Tuning a nanobody against an HMA domain-containing protein

The target is an HMA domain-containing protein from an unclassified Imperialibacter.

Target sequence: MNSTVTNEVLVFKTNIRYKKDVSKIMPLLESDNRVMEWNVDQMDVDNVLRIASGGLHPTEVITMIQTAGYFCEELPD

Starting nanobody, numbered sequentially along its chain: QVQLVESGGGLVQPGGSLRLSCVDSRSISRFSIANWYRQAPGKERELVAALGRDGSTNYADSVKGRFTISRDNAKNTVYLQMRDLKPEDTAVYYCNLESLFNPDGSPWGQGTQVTVSS

Folding the sequences together gives this model.
């Protein structure tokens, strides 16, 4: 069987608002090998966090972000 | 949406140097693929340099050894350092990000004009 992993885009509403907040989240996301790409839209009122990943479940992201001290709620789509 | 702004172009003599900048004003990302393209009047747009997510680089044969692509994620900026410029490098230069969030690619910006003439 082909071992190719299909990328899945996960989208979250957060309160990751300032550069210092991103600095706290960045090592968590970059240390997880399943995270292929991510960004935070700081111009968006919901501070949307987007993650492209292989095999990462939304609840894992929510736990990761909440443990770092930030609000995180999955957005549909 | 991505909003890219290119800058750093200008008029320069042959043999000169310029550093182009491309800024994504909207977000922070360490995993985007970055590209520089150029288009001279009456010619097709061509890829000049590419920087992969893993830091690998690729260059058009015509610019190898003279141009260097790099990225500063803390400043959310992509650079194209151009050295030993030649008249054939005259073009409008455009940056472009390839992203897993944007499979159709980012829209083209206004570009920055580079003119190499005596």
């Amino acid at each position: 069987m082909n071992s190719t992993v299909t990328n899945e885009v996960l989208v979250f509403k957060t309160n990751i608002r300032y550069k210092k907040d991103v600095s706290k989240i960045m090592p968590l996301l970059e240390s997880d090998n399943r995270v292929m790409e991510w960004n935070v839209d700081q111009m968006d009122v919901d501070n949307v966090l987007r993650i492209a990943s292989g095999g990462l479940h939304p609840t894992e992201v929510i736990t990761m972000i909440q443990t770092a001290g930030y609000f995180c709620e999955e957005l549909p789509d | 949406q991505v909003q890219l702004v290119e800058s750093g172009g200008g008029l320069v003599q042959p043999g000169g140097s310029l550093r182009l900048s491309c800024v994504d004003s909207r977000s922070i990302s360490r995993f985007s693929i970055a590209n520089w393209y150029r288009q001279a009047p009456g010619k097709e747009r061509e890829l000049v340099a590419a920087l992969g997510r893993d830091g690998s680089t690729n260059y058009a044969d015509s610019v190898k050894g003279r141009f260097t692509i790099s990225r500063d994620n803390a400043k959310n900026t992509v650079y194209l350092q151009m050295r030993d410029l030649k008249p054939e490098d005259t073009a409008v230069y455009y940056c472009n990000l390839e992203s897993l969030f944007n499979p159709d690619g980012s829209p083209w910006g206004q570009g920055t004009q580079v003119t190499v003439s005596s």

All structures and binding effects here are computed predictions, and none has been measured.

With arginine in place of the binder's Phe31, is binding tightened or loosened? Tightened, by the look of the prediction. In CDR1, the phenylalanine lay against target Met36, Glu37 and Trp38. Arginine keeps Met36, forms a salt bridge with target Glu30, and hydrogen-bonds to the backbone of Glu30 and Val35. These polar partners probably suit it better than a ring, outweighing a hydrogen bond lost between binder Ser32 and Glu37. This design becomes the parent sequence, the best so far, on which the next round builds.

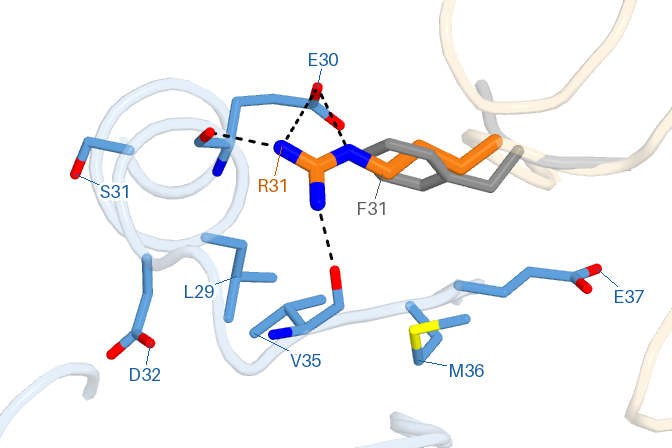
Arginine in place of Phe31 near target Glu30, Val35 and Met36, with the old side chain gray, the new one orange and target residues blue. Each close-up shows one of several predicted models, with close polar atoms joined by dashes; the text follows the consensus of the predictions, so the two can differ.

Could tyrosines in place of binder Ser32 and Ser99 weaken the interaction? Yes, they are predicted to weaken it greatly. Ser32 grazed target Glu37, and Ser99 in CDR3 hydrogen-bonded to it. The variant has no reliable pose, so crowding by the rings is only a guess. Both serines stay.

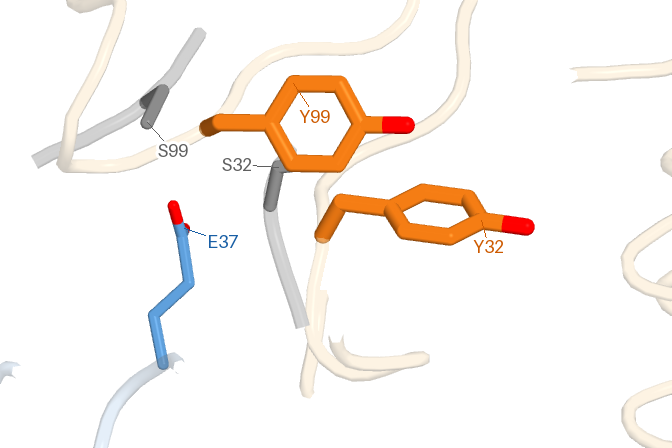
Tyrosines in place of Ser32 and Ser99, with target Glu37.

Consider lysine in place of binder Ser32 and asparagine in place of Glu98. Do they raise, lower or preserve binding? They lower it, in the prediction. Both original residues only brushed target Glu37. Adding positive charge near an acid sounds attractive, but no dependable pose emerges to explain the loss. The parent sequence stands.

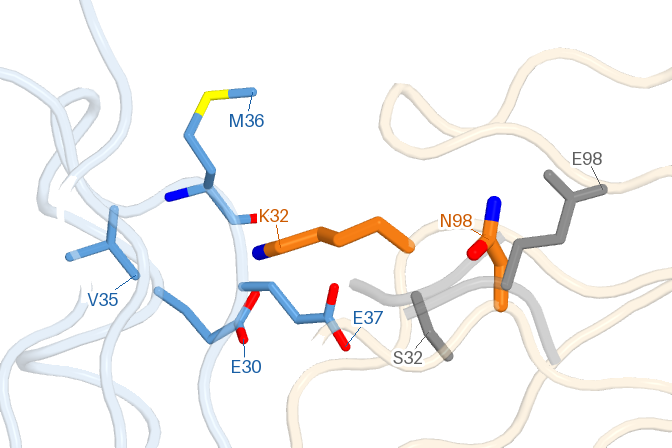
Lysine in place of Ser32 and asparagine in place of Glu98, overlaid on the parent's pose near target Met36 and Glu37.

What is your verdict on glycine in place of binder Arg30, threonine in place of Ser32 and glutamate in place of Asp104: help, hindrance or neither? A predicted help. Glycine gives up arginine's packing against target Met26 and Trp38 but keeps the backbone hydrogen bond to Trp38. Threonine rests against Glu37, while position 104 makes no lasting contact either way. Binder Ile28 gains target Lys19, Trp38 and Gln42, and binder Arg26 loses its salt bridge to Asp41. CDR1 may be settling differently, though no single substitution can take the credit. All three carry forward.

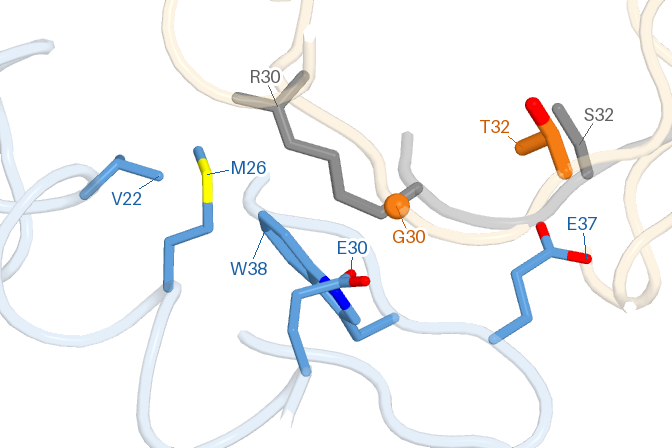
Glycine in place of Arg30 and threonine in place of Ser32, near target Met26, Glu37 and Trp38.

Would methionine in place of binder Ile28, lysine in place of Arg53 and leucine in place of Phe101 compromise the hold? Yes, the prediction has it slipping. Methionine loses target Trp38, and leucine loses Ile51. In CDR2, lysine fails to keep arginine's salt bridge to target Glu37, so charge alone seems insufficient there. Binder Arg26 regains its bridge to Asp41, but the substitutions are dropped.

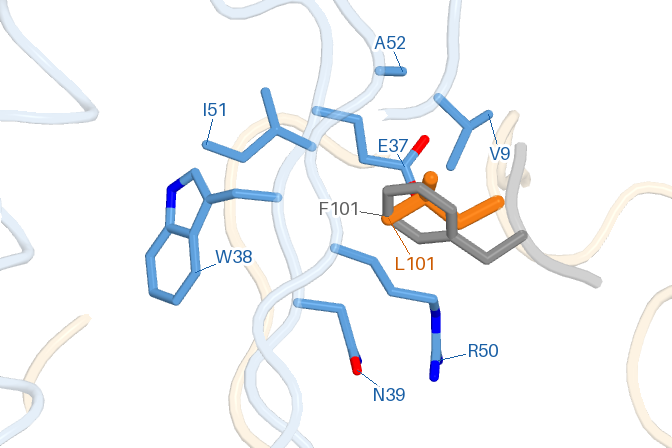
Leucine in place of Phe101, among target Val9, Glu37, Arg50 and Ile51.

Do arginine in place of binder Ser27 and methionine in place of Phe101 weaken or strengthen binding? They strengthen it, as modelled. Serine hardly reached the target, whereas arginine lies along Asn39, Val40 and Asp41 and pairs with the aspartate, despite the like charge of target Arg50 nearby. Binder Arg26 also bridges to Asp41. Methionine keeps the ring's contacts on the target's strands, except Asn39. This is the new parent sequence.

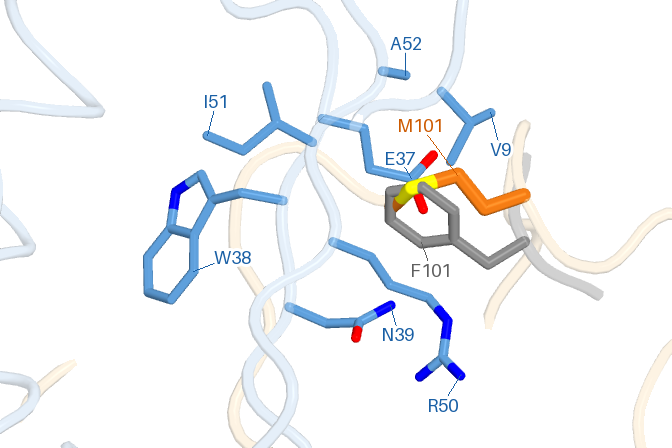
Methionine in place of Phe101, among target Val9, Trp38, Asn39 and Ala52.

With valine in place of binder Arg27 and lysine in place of Met101, is binding tightened or loosened? Loosened sharply, the prediction suggests, with no trustworthy pose. Valine cannot form the salt bridge to target Asp41, and lysine would bring a charge to a partly hydrophobic patch beside target Arg50. Either could matter, and neither is kept.

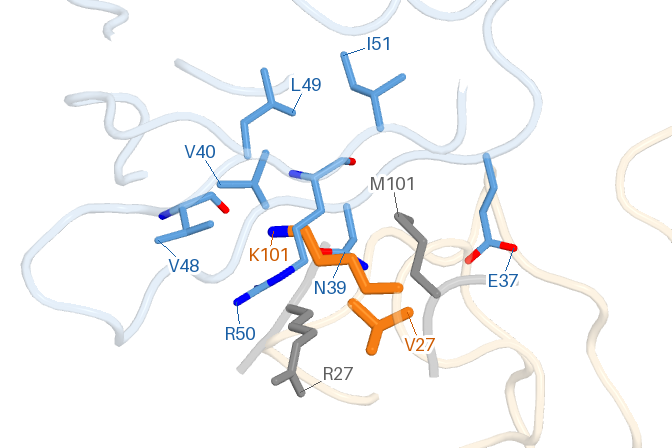
Lysine in place of Met101 and valine in place of Arg27, overlaid on the parent's pose near target Glu37, Asn39 and Arg50.

Could methionine in place of binder Arg53 and alanine in place of Ser99 weaken the interaction? Yes, and by a large predicted margin. Target Glu37 loses both the arginine's salt bridge and the serine's hydrogen bond. A new hydrogen bond from the backbone of binder Met101 apparently cannot compensate. The parent sequence is unchanged.

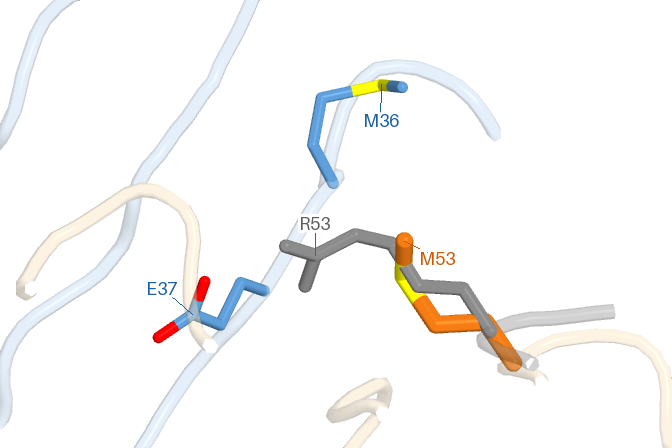
Methionine in place of Arg53, near target Met36 and Glu37.

Consider serine in place of binder Arg27, arginine in place of Gly30 and phenylalanine in place of Arg31, all starting residues. Is binding raised, lowered or preserved? Lowered steeply, by the computation. Serine trades the bridge to target Asp41 for a hydrogen bond to Asn39, and binder Ile28 loses Lys19 and Trp38. Arg30 takes over the salt bridge to target Glu30, but phenylalanine cannot replace Arg31's hydrogen bonds to the backbone of target Glu30, Asp32 and Val35. Those bonds may matter more than the charge pair alone. The reversions are discarded.

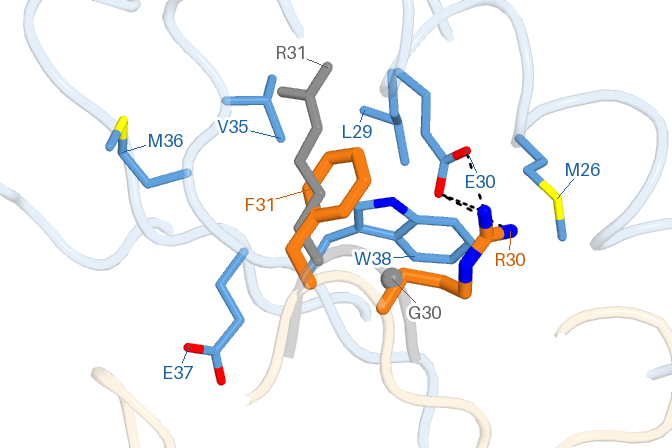
Phenylalanine in place of Arg31 and arginine in place of Gly30, near target Met26, Glu30 and Met36.

Is phenylalanine in place of binder Met101 a help, a hindrance or neither? Neither, really, as predicted binding stays about level. The ring covers the same patch and adds target Asn39. This suggests that the earlier gain from Arg27 with Met101 came mainly from the arginine. Methionine stays.

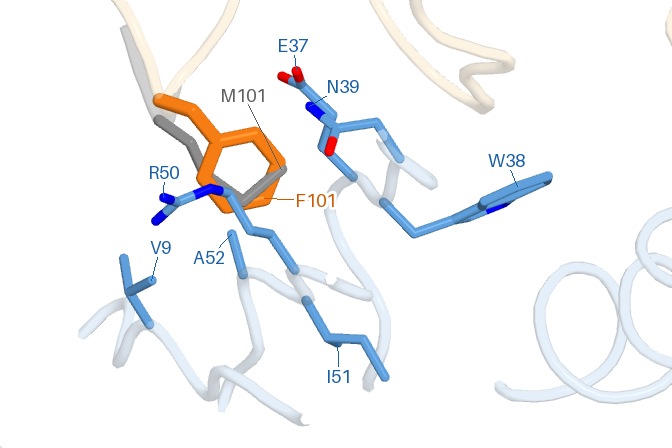
Phenylalanine in place of Met101, among target Val9, Asn39, Arg50 and Ala52.

Would serine in place of binder Arg27 and threonine in place of Ile28 compromise the hold? Unlikely; it is expected to tighten. Serine again swaps the bridge to target Asp41 for a hydrogen bond to Asn39. Threonine loses Lys19 but keeps Val22, Trp38 and the backbone bond to Val40, and adds hydrogen bonds to Gln42. More appear from binder Gln1 to Asp41, Arg26 to Met43 and Ser29 to Asn39. This network plausibly outweighs the lost salt bridge, and both substitutions carry forward.

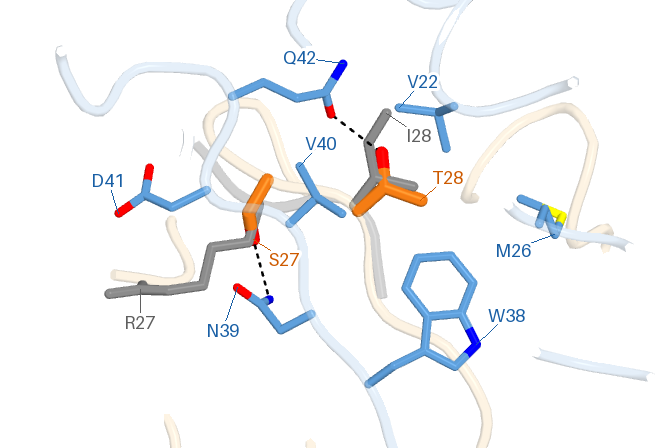
Threonine in place of Ile28 and serine in place of Arg27, near target Val22, Asn39, Asp41 and Gln42.

Do tryptophans in place of binder Arg26 and Thr28 weaken or strengthen binding? They weaken it severely, in the model. Trp26 still reaches target Asp41, but the salt bridge and the backbone bonds to Gln42 and Met43 vanish. Trp28 merely skims Trp38 and Asn39, losing threonine's bonds to Val40 and Gln42. The bulky rings probably keep the two backbones apart. Neither is adopted.

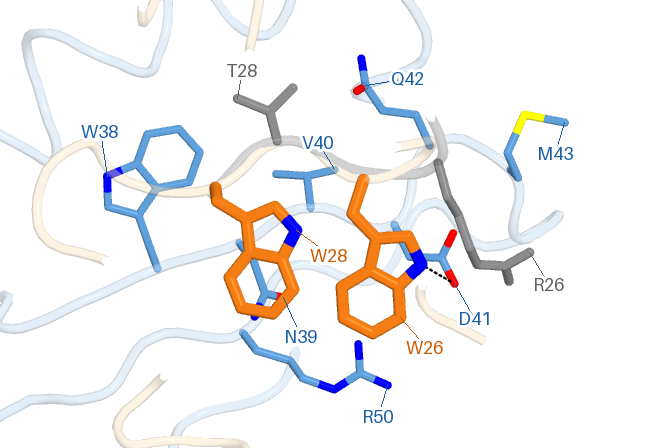
Tryptophans in place of Arg26 and Thr28, along target Trp38 to Met43.

With tyrosine in place of binder Arg31 and serine in place of Thr32, is binding tightened or loosened? Much loosened, going by the prediction, and no credible pose is found. Arginine's bonds around target Glu30 are the likelier loss, since earlier designs tolerated Ser32, although threonine's packing against Glu37 may count too. The parent sequence holds.

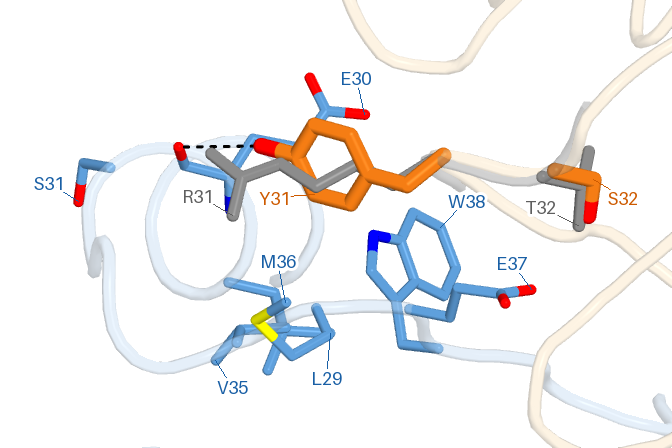
Tyrosine in place of Arg31 and serine in place of Thr32, near target Glu30, Met36 and Glu37.

Could aspartate in place of binder Gly30 and isoleucine in place of Arg31 weaken the interaction? Yes, the predicted loss is large. Glycine's backbone bonded to target Trp38, and arginine paired with target Glu30. With the pose uncertain, we can only infer that removing a positive charge and adding a negative one suits this acidic area poorly. Both are set aside.

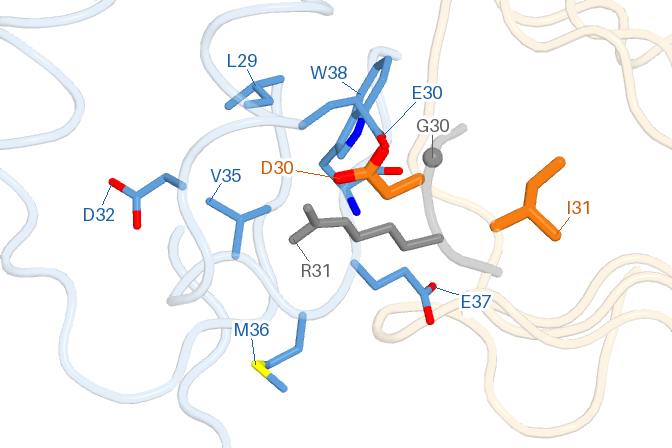
Isoleucine in place of Arg31 and aspartate in place of Gly30, overlaid on the parent's pose near target Glu30, Glu37 and Trp38.

Consider asparagine in place of binder Arg26 and glycine in place of Ser99. Do they raise, lower or preserve binding? They raise it, as computed. Asparagine gives up target Asp41 but keeps the backbone bonds to Gln42 and Met43. Glycine loses serine's hydrogen bond to Glu37, while the backbone of binder Met101 gains one. Binder Leu100 and Met101 shed packing against Glu37 and Val9 respectively, so the contacts do not readily explain the gain. Ser99's bond does seem dispensable, which points to Arg53 in the earlier loss with Met53 and Ala99. Both substitutions are kept.

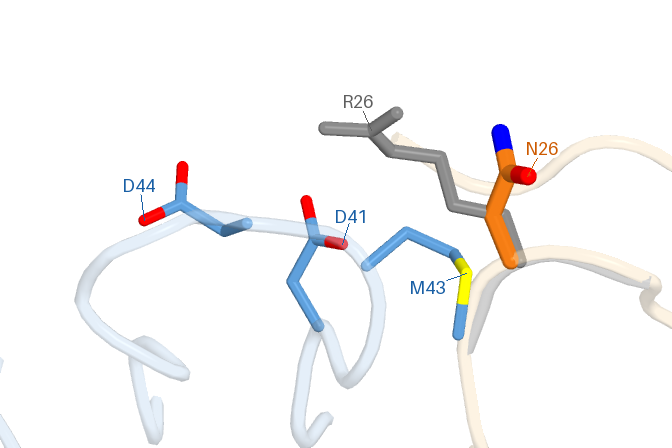
Asparagine in place of Arg26, near target Asp41, Met43 and Asp44.

And your verdict on phenylalanine in place of binder Leu100 and leucine in place of Met101: help, hindrance or neither? A help, the prediction says. Phenylalanine keeps target Asn7 and Ala52 and extends over Met36 and Glu37. Leucine trades Ile51 and Ala52 for Val9 and Asn39. Both backbones still bond to Glu37, and together the side chains probably cover the strands more fully. Both are retained.

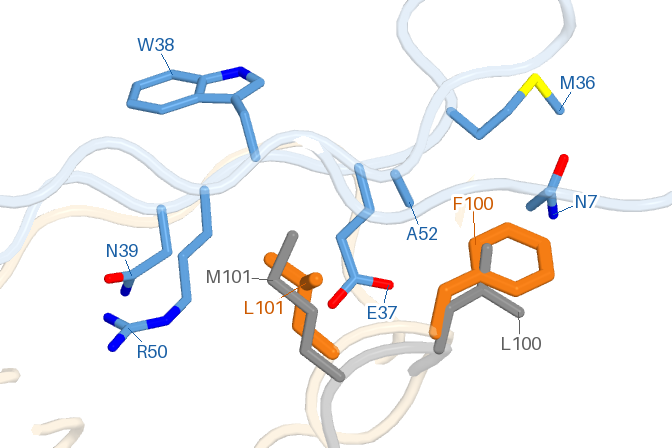
Phenylalanine in place of Leu100 and leucine in place of Met101, against target Asn7, Met36, Glu37 and Asn39.

This design is the best overall, with a confidently modelled interface and far better predicted binding than the starting nanobody.

Final sequence: QVQLVESGGGLVQPGGSLRLSCVDSNSTSGRTIANWYRQAPGKERELVAALGRDGSTNYADSVKGRFTISRDNAKNTVYLQMRDLKPEDTAVYYCNLEGFLNPEGSPWGQGTQVTVSS

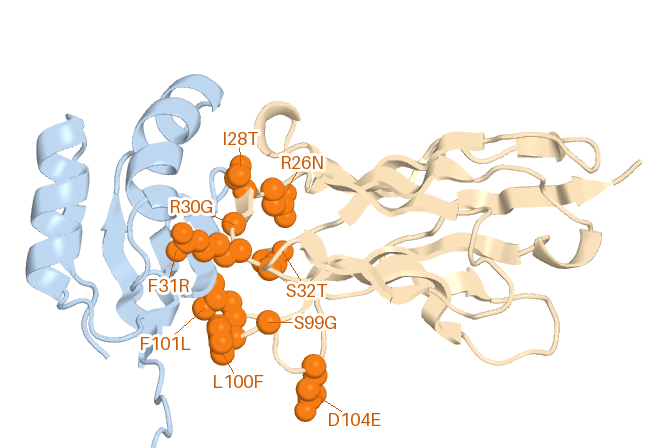
The whole final complex, with the target pale blue, the binder pale orange and side chains that differ from the start as orange spheres.

What, then, does this target want? The predictions favor a CDR1 whose backbone bonds along target Trp38 to Met43, with compact residues at binder positions 26 to 30: asparagine, serine, threonine, serine and glycine. Salt bridges to target Asp41 appear optional. Binder position 31 favors arginine, which engages target Glu30 and the nearby backbone, the only gain obtained from a lone substitution. Target Glu37 is best served by Arg53, a modest side chain such as threonine at 32, and the backbone of binder residues 100 and 101. Those two positions favor sizeable hydrophobic side chains, with glycine doing well before them at 99.

The predictions disfavor replacing binder Arg31 or Arg53, placing large rings at 26, 28, 32 or 99, lysine at 32 or 101, and aspartate at 30. Each of these was tried alongside other substitutions, so the individual blame remains an inference.